# Reshaping a minibinder against a Sarcina ferredoxin

Our target is a ferredoxin from an unclassified Sarcina.

Target sequence: MKKKSVAVIRCSGSAAIIQSASEGQSGPDCAAIKTSVKALSPEGIPGACAFGCLGGGSCAAACPLKAITLKEKGPASVDQEKCVGCGKCVKICPQQLISLIPPENTIQPFCSGRAPAKETRESCSSGCIGCGICEKACPAGAIRVEDQHAVIDQERCIACGMCASKCPRGVIHDANGIFSIR

Starting binder: QLSKKEEEKEKAIKDIIELLELYREELPKIKDEERFRRYIRGFIAALAILAARAKGAENEELLRAAKEYKSNPTLENERRLARVVIRLLKQ

A model of the two together, with the target as the first chain:
């Protein structure tokens, strides 16, 4: 009855620049988009996040429960009431943005960026700058800054919302929208 | 000017106030009783930890009890969290 896990997509950025560079791709194929962008811009696209959602919709197409929706400019998001935690989307994302989390841990950091803070500020207004404010705020000691972004230890997290309330960039918020940045 | 322990207590008190303000603002938005109960458990777990921290009594037993209560809110786990908190606050 009670499901063990649900998926979360750890990005809240825009894929508009990436989608413009890959216009003409047929079907939902994030791997093809990644390959095409790499071929056309080996150094990366200026002003675009290299680590975020590509906007291709491969995860949505792979979801047998149609739990994943894709905004026009990205990113994809999961309806966690429909999700059963099968993990098909985790395997298909070429950006490795999708994790399985306990369903009760609805407050998550929505960034997987690995760029320094200055670069992140220039490429994504929703990107984590690794400031560590959430780490200091967490009552359970569940948060660390790893590889330039906040990471939550799901086994220690008590889903209290302190980190979301203190995140200066709105990166950490409630997947249900209750503790959202408004 | 403040000792390290006094600074930690002061921060814990500030964090308690912020937790109370957060939940006062957010809880009225929740219409579903099951969701409401879920968020209340997160509030109780965080408050228990911060209260013990404000008294300088926080430990790993409390952290585990708070997590177990949040993850599996049985009457046994609720009572266990309460016993740990009361013991730590009374010392």
């Amino acid at each position: 009855m009670k499901k063990k896990s649900v998926a979360v997509i750890r990005c809240s950025g825009s894929a508009a620049i990436i989608q413009s560079a890959s216009e003409g791709q047929s079907g939902p194929d994030c791997a093809a988009i990644k390959t095409s962008v790499k071929a056309l811009s080996p150094e990366g696209i200026p002003g675009a996040c290299a680590f975020g959602c590509l906007g291709g919709g491969s995860c949505a197409a792979a979801c047998p429960l149609k739990a994943i929706t894709l905004k026009e400019k990205g990113p994809a998001s999961v309806d966690q009431e429909k999700c059963v935690g099968c993990g098909k989307c985790v395997k298909i994302c070429p950006q490795q943005l999708i994790s399985l989390i306990p369903p009760e841990n609805t407050i998550q950091p929505f960034c997987s960026g690995r760029a320094p803070a200055k670069e992140t500020r220039e490429s994504c207004s929703s990107g984590c700058i690794g400031c560590g404010i959430c780490e200091k705020a967490c009552p359970a000691g569940a948060i660390r800054v790893e590889d330039q972004h906040a990471v939550i230890d799901q086994e220690r997290c008590i889903a209290c919302g302190m980190c979301a309330s203190k995140c200066p960039r709105g990166v950490i918020h409630d997947a249900n929208g209750i503790f959202s940045i408004r | 000017q403040l000792s390290k322990k006094e600074e930690e207590k002061e921060k814990a008190i500030k964090d308690i106030i912020e937790l109370l303000e957060l939940y006062r603002e957010e809880l009225p938005k929740i219409k579903d009783e099951e969701r409401f109960r879920r968020y209340i458990r997160g509030f109780i777990a965080a408050l228990a930890i911060l209260a013990a921290r404000a008294k300088g009594a926080e430990n790993e037993e409390l952290l585990r009890a708070a997590k177990e209560y949040k993850s599996n809110p049985t009457l046994e786990n609720e009572r266990r969290l309460a016993r740990v908190v009361i013991r730590l606050l009374k010392q």

Every structure here is computed, and every change in binding reflects a model's assessment of the interface rather than a measurement.

## The second helix and its neighbours

With R35E, the predicted hold of the binder on the target loosens sharply. Binder Arg35, in the second helix, only grazes target Ile178, yet with glutamate there the model cannot place the binder reliably. So slight a contact explains little, and the charge reversal may be the cause. The starting design remains our reference.

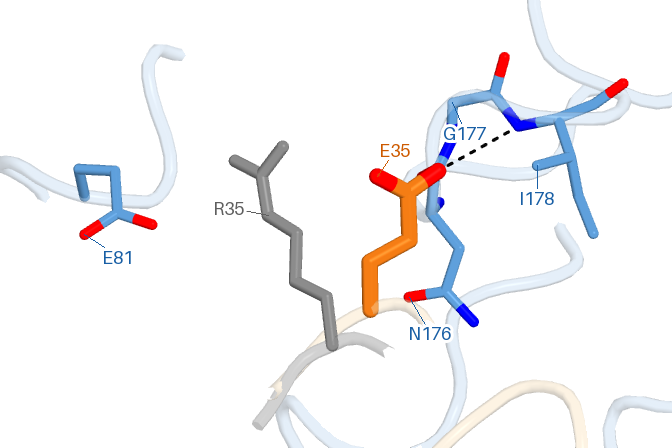
R35E, with the old side chain in gray, the new one in orange, and target Glu81, Asn176 and Ile178 in blue. Only one of the repeated predictions is pictured each time, with dashes for its possible hydrogen bonds; a bond that most other predictions lack is treated as absent in the text.

The R38H form of the binder is predicted to grip the target far less tightly. Binder Arg38 lies against target Glu104, whereas the variant has no dependable docking arrangement. Histidine is shorter and mostly neutral, so it probably makes a poor partner for that acidic residue.

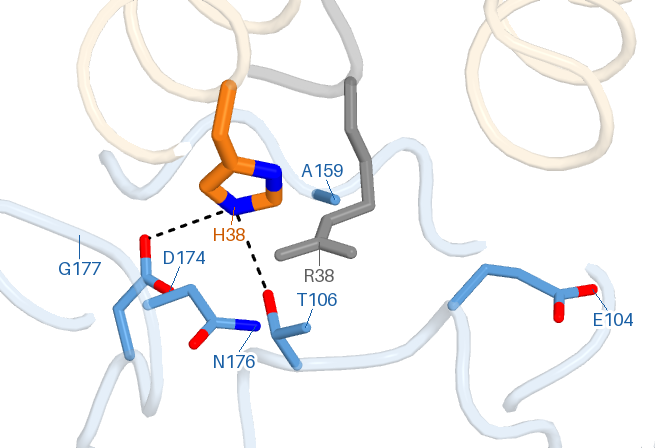
R38H, shown with target Glu104, Thr106 and Ala159.

Carrying A46M, the binder forms a modelled interaction much weaker than that of the reference. Binder Ala46 nestles against target Pro139 and Cys160. With methionine, the model finds no convincing complex, which suggests there is too little room for a long side chain.

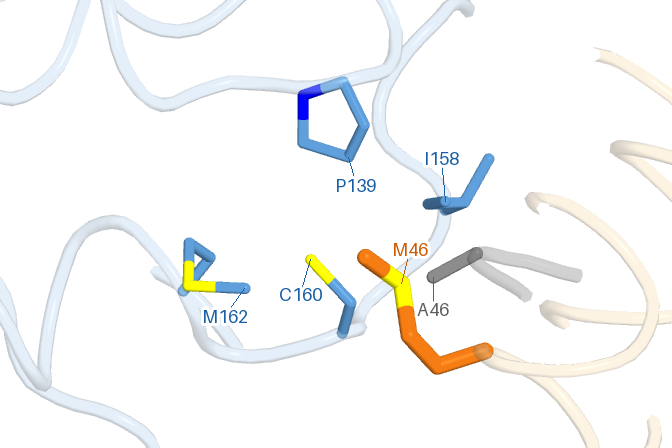
A46M, beside target Pro139, Ile158, Cys160 and Met162.

Introduced into this binder, K29D+Y39L is a major setback for predicted binding. In the reference, binder Lys29, on the first helix, sits near the similarly charged target Arg182. Binder Tyr39 hydrogen-bonds to target Asp174 and rests against Ile178 and Phe179. The variant's placement is uncertain. We might suspect the loss of tyrosine's ring and hydroxyl, but neither replacement is tested alone.

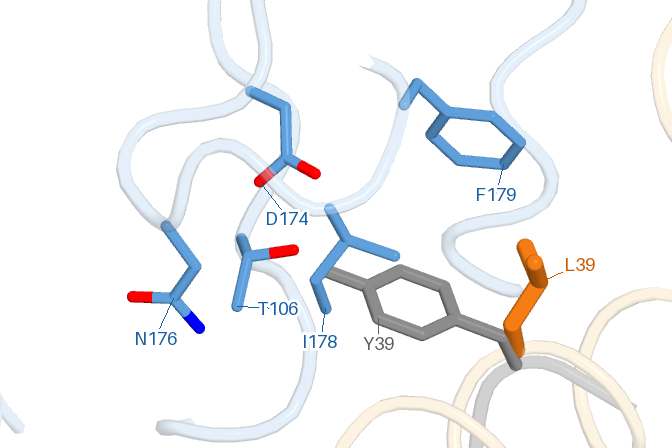
Y39L, with target Asp174, Ile178 and Phe179.

With G42Y, the computed hold on the target becomes far looser. Binder Gly42 only skims target residues Ile158 to Cys160. Tyrosine touches target Glu104 and Ala159 and hydrogen-bonds to the Glu104 backbone. But look elsewhere: although some new packing appears, binder Asp15 loses target Met162 and Lys166, and binder Ala45 loses target Ile158. The bulky ring seems to gain its contacts by disturbing the wider fit.

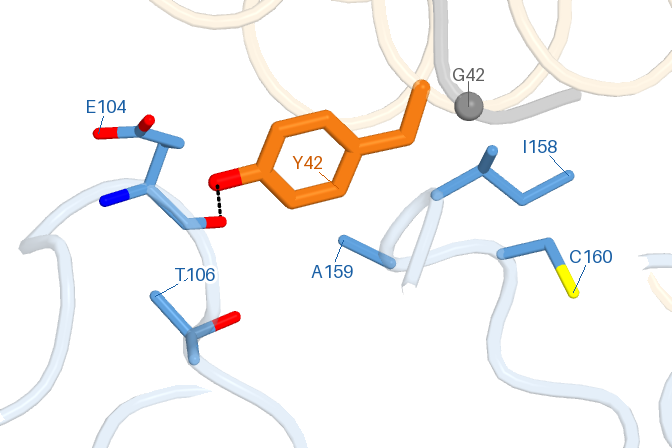
G42Y, near target Glu104, Ile158, Ala159 and Cys160.

## The first helix

The L19V form is expected to grip the target much less tightly. Binder Leu19 leans on target Met162, and with valine the model settles on no trustworthy complex. Valine is hydrophobic too, but its shorter reach and lower preference for helices may spoil the packing.

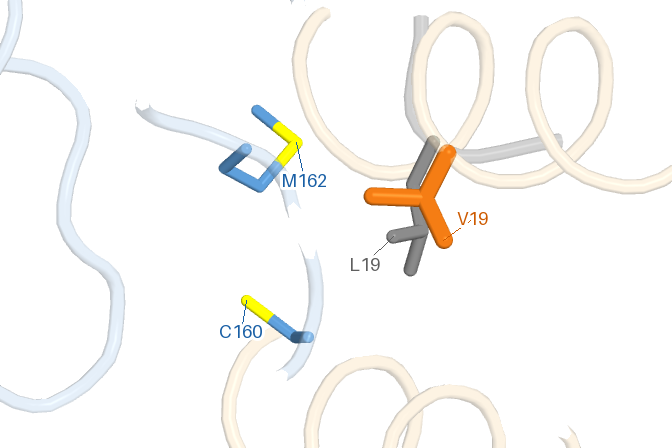
L19V, with target Cys160 and Met162.

Carrying D15F+E26M, the binder forms a predicted interaction far weaker than the reference's. At binder position 15, packing against target Met162 and a salt bridge to Lys166 give way to contacts with Ala137 and Pro139. Binder position 26 keeps target Phe179 and gains Ile178, but gives up its salt bridge to Arg182. Binder Lys11 also loses its hydrogen bond, and binder Tyr23 its packing. The new hydrophobic contacts apparently fail to cover these losses, though we cannot divide the blame.

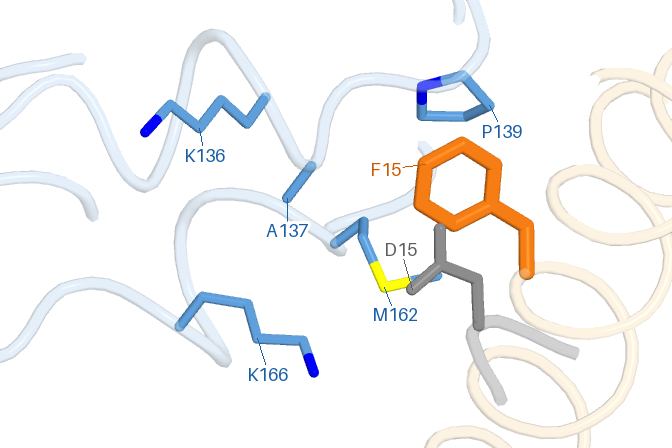
D15F, among target Ala137, Pro139, Met162 and Lys166.

## The third helix and the loop before it

Introduced into the binder's loop, E58R is a large setback for computed binding. Binder Glu58 just brushes target Pro139, and arginine finds no lasting partner. Further along, binder Lys67 loses its hydrogen bonds to the backbone of target Gln154 and Cys157, so the damage may be indirect.

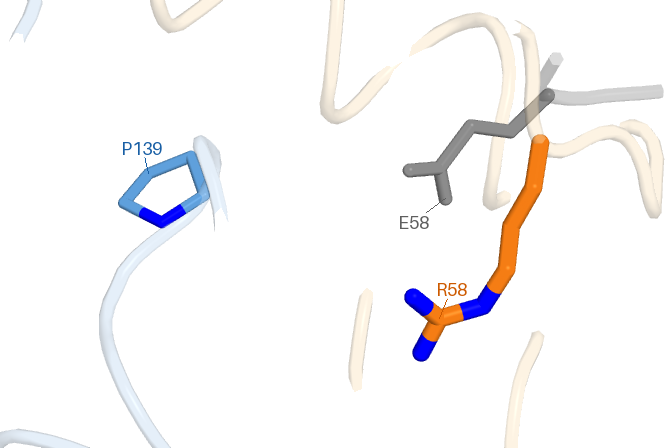
E58R, shown with target Pro139.

With E60K, the predicted hold loosens. Binder Glu60, in the third helix, forms a salt bridge with target Arg156. Lysine makes no stable contact, plausibly because like charges repel, and binder Lys67 again loses its bonds to the target backbone.

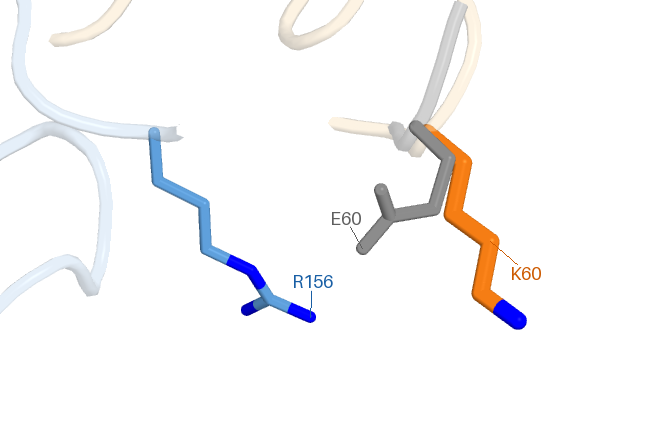
E60K, shown with target Arg156.

The E58D form grips the target less tightly in the model, though the drop is smaller than with arginine. The light touch on target Pro139 disappears, as does the bond from binder Lys67 to target Gln154. Aspartate keeps the negative charge, so side-chain length or loop shape probably matters too.

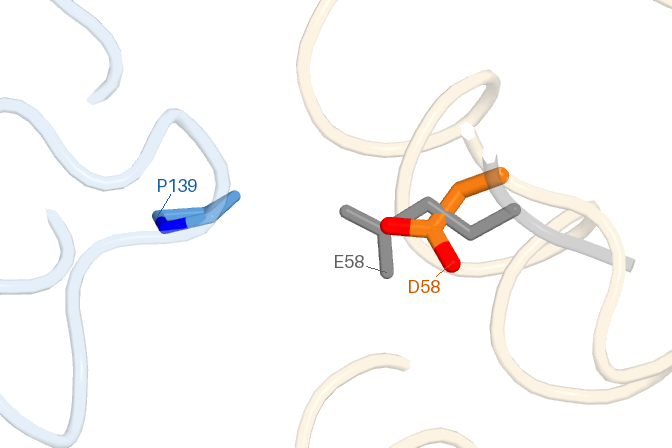
E58D, shown with target Pro139.

Carrying K67H, the binder forms a modelled interaction stronger than that of the reference. Binder Lys67 bonds to the backbone of target Gln154 and Cys157 and lies against Glu155 and Ile158. Histidine instead bonds to the target's Glu155 backbone and rests on Glu155 and Arg156. Meanwhile, binder Lys70 gains a salt bridge to target Glu104 and a hydrogen bond to Asn105. The compact ring may let this helix seat better. This variant becomes our reference.

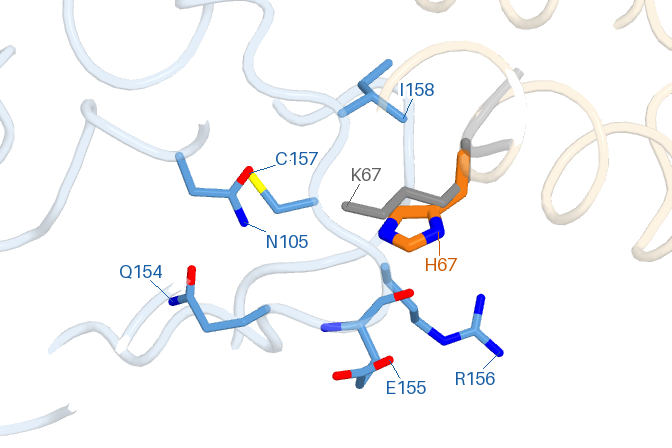
K67H, alongside target Gln154, Glu155, Arg156 and Cys157.

## Across the first and second helices

Introduced into this new reference, R38E+R53L is a severe setback for predicted binding. Binder Arg38 normally meets target Glu104, while binder Arg53 touches target Pro139 and hydrogen-bonds to its backbone. The variant cannot be docked with confidence. Glutamate could repel target Glu104, and leucine's side chain cannot donate a hydrogen bond, so either or both could be responsible.

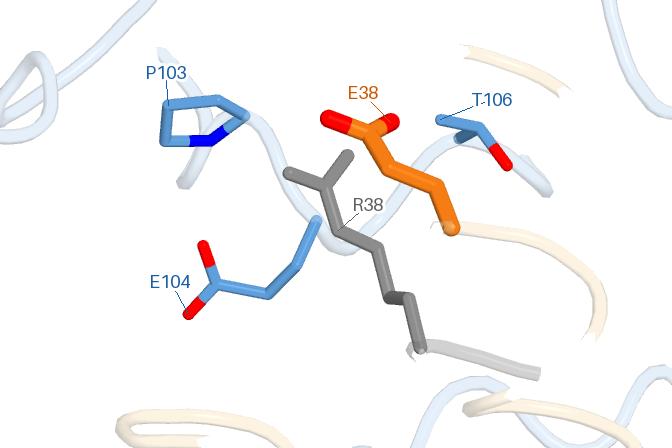
R38E, near target Pro103, Glu104 and Thr106.

With R53K, the computed hold on the target tightens. Binder Lys53 keeps the hydrogen bond to the backbone of target Pro139 without arginine's packing there, and nearby binder Ile49 gains contact with target Ile158. Perhaps a slimmer donor lets its neighbours fit more closely. We carry R53K forward with K67H.

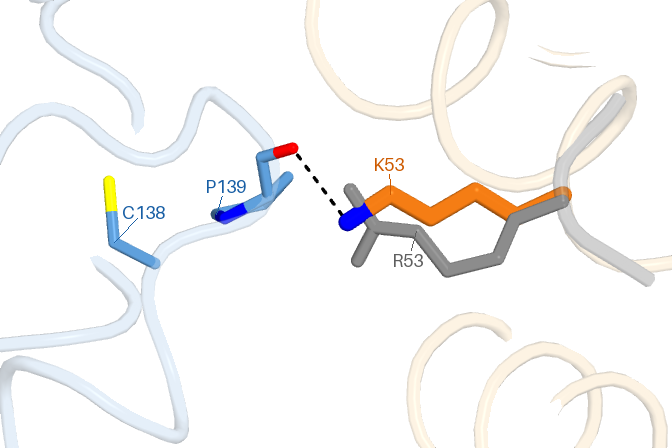
R53K, beside target Cys138 and Pro139.

The E26W+R35K form is predicted to grip the target more tightly. In the current reference, binder Glu26 lies against target Ile178 and Phe179; tryptophan extends that coverage to Ser180 and Ile181. At binder position 35, lysine keeps the positive charge and the contact with target Asn176, but loses the salt bridge that arginine now makes to Glu81.

Elsewhere, binder Arg38 gains hydrogen bonds to the backbone of target Glu104 and Ala159, and the backbone of binder Ser71 bonds to target Lys2. A broad ring plausibly suits the largely hydrophobic patch around target Phe179, but we cannot credit either replacement separately. Both join the reference.

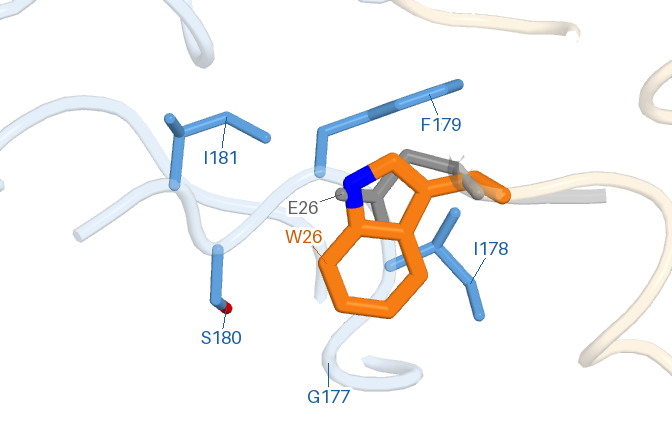
E26W, with target Ile178, Phe179, Ser180 and Ile181.

Carrying L19Q, the binder forms a predicted interaction much weaker than that of the reference. Like leucine, binder Gln19 touches target Met162, and it even adds a hydrogen bond to the Cys160 backbone. However, binder Arg38 loses its new bonds to the target backbone. Burying a polar amide may cost more than its bond repays. Recall valine, and this site seems to need both leucine's shape and its nonpolar character.

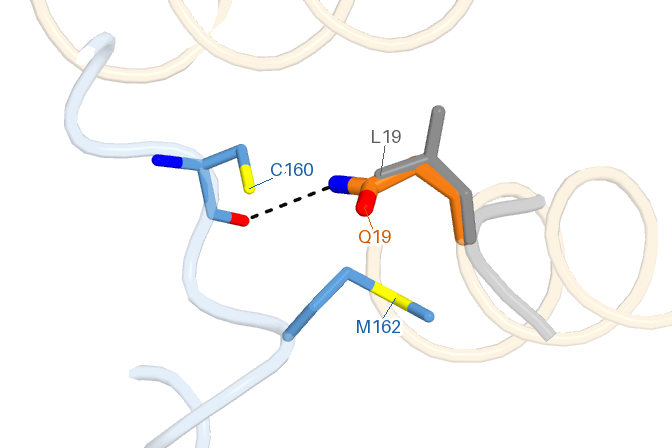
L19Q, with target Cys160 and Met162.

## The whole interface

The best design carries E26W+R35K+R53K+K67H, and its predicted binding is far better than the starting design's, with a confidently modelled interface.

Final binder: QLSKKEEEKEKAIKDIIELLELYREWLPKIKDEEKFRRYIRGFIAALAILAAKAKGAENEELLRAAHEYKSNPTLENERRLARVVIRLLKQ

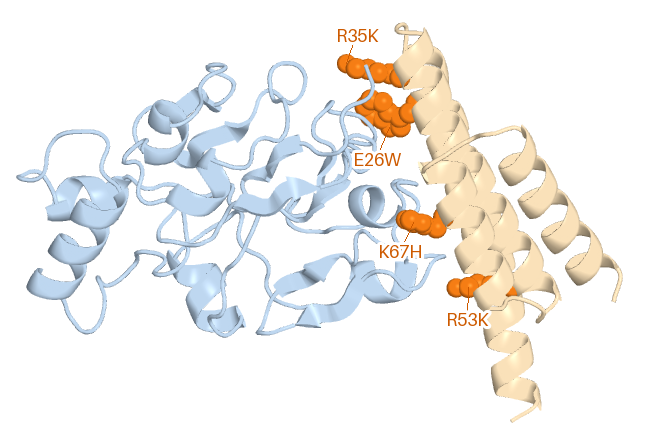
The final complex, with the target in pale blue, the binder in pale orange and the side chains that differ from the start as orange spheres.

So what does this ferredoxin want from a binder? On the first helix, the predictions favor hydrophobic and aromatic side chains: Leu19 against target Met162, Tyr23 against target Cys160 and Phe179, and Trp26, tested only together with Lys35, across target Ile178 to Ile181.

On the second helix, they favor positive charges at 35 and 38, small residues at 42 and 46, Tyr39 bonded to target Asp174, and Lys53 bonded to the backbone of target Pro139. Beyond it, they favor keeping binder Glu58, pairing binder Glu60 with target Arg156, and placing binder His67 against target Glu155, with binder Lys70 reaching target Glu104.

They disfavor reversing these charges, crowding the small positions, and making binder Leu19 shorter or polar. And they suggest judging any new contact by what happens to the rest of the interface.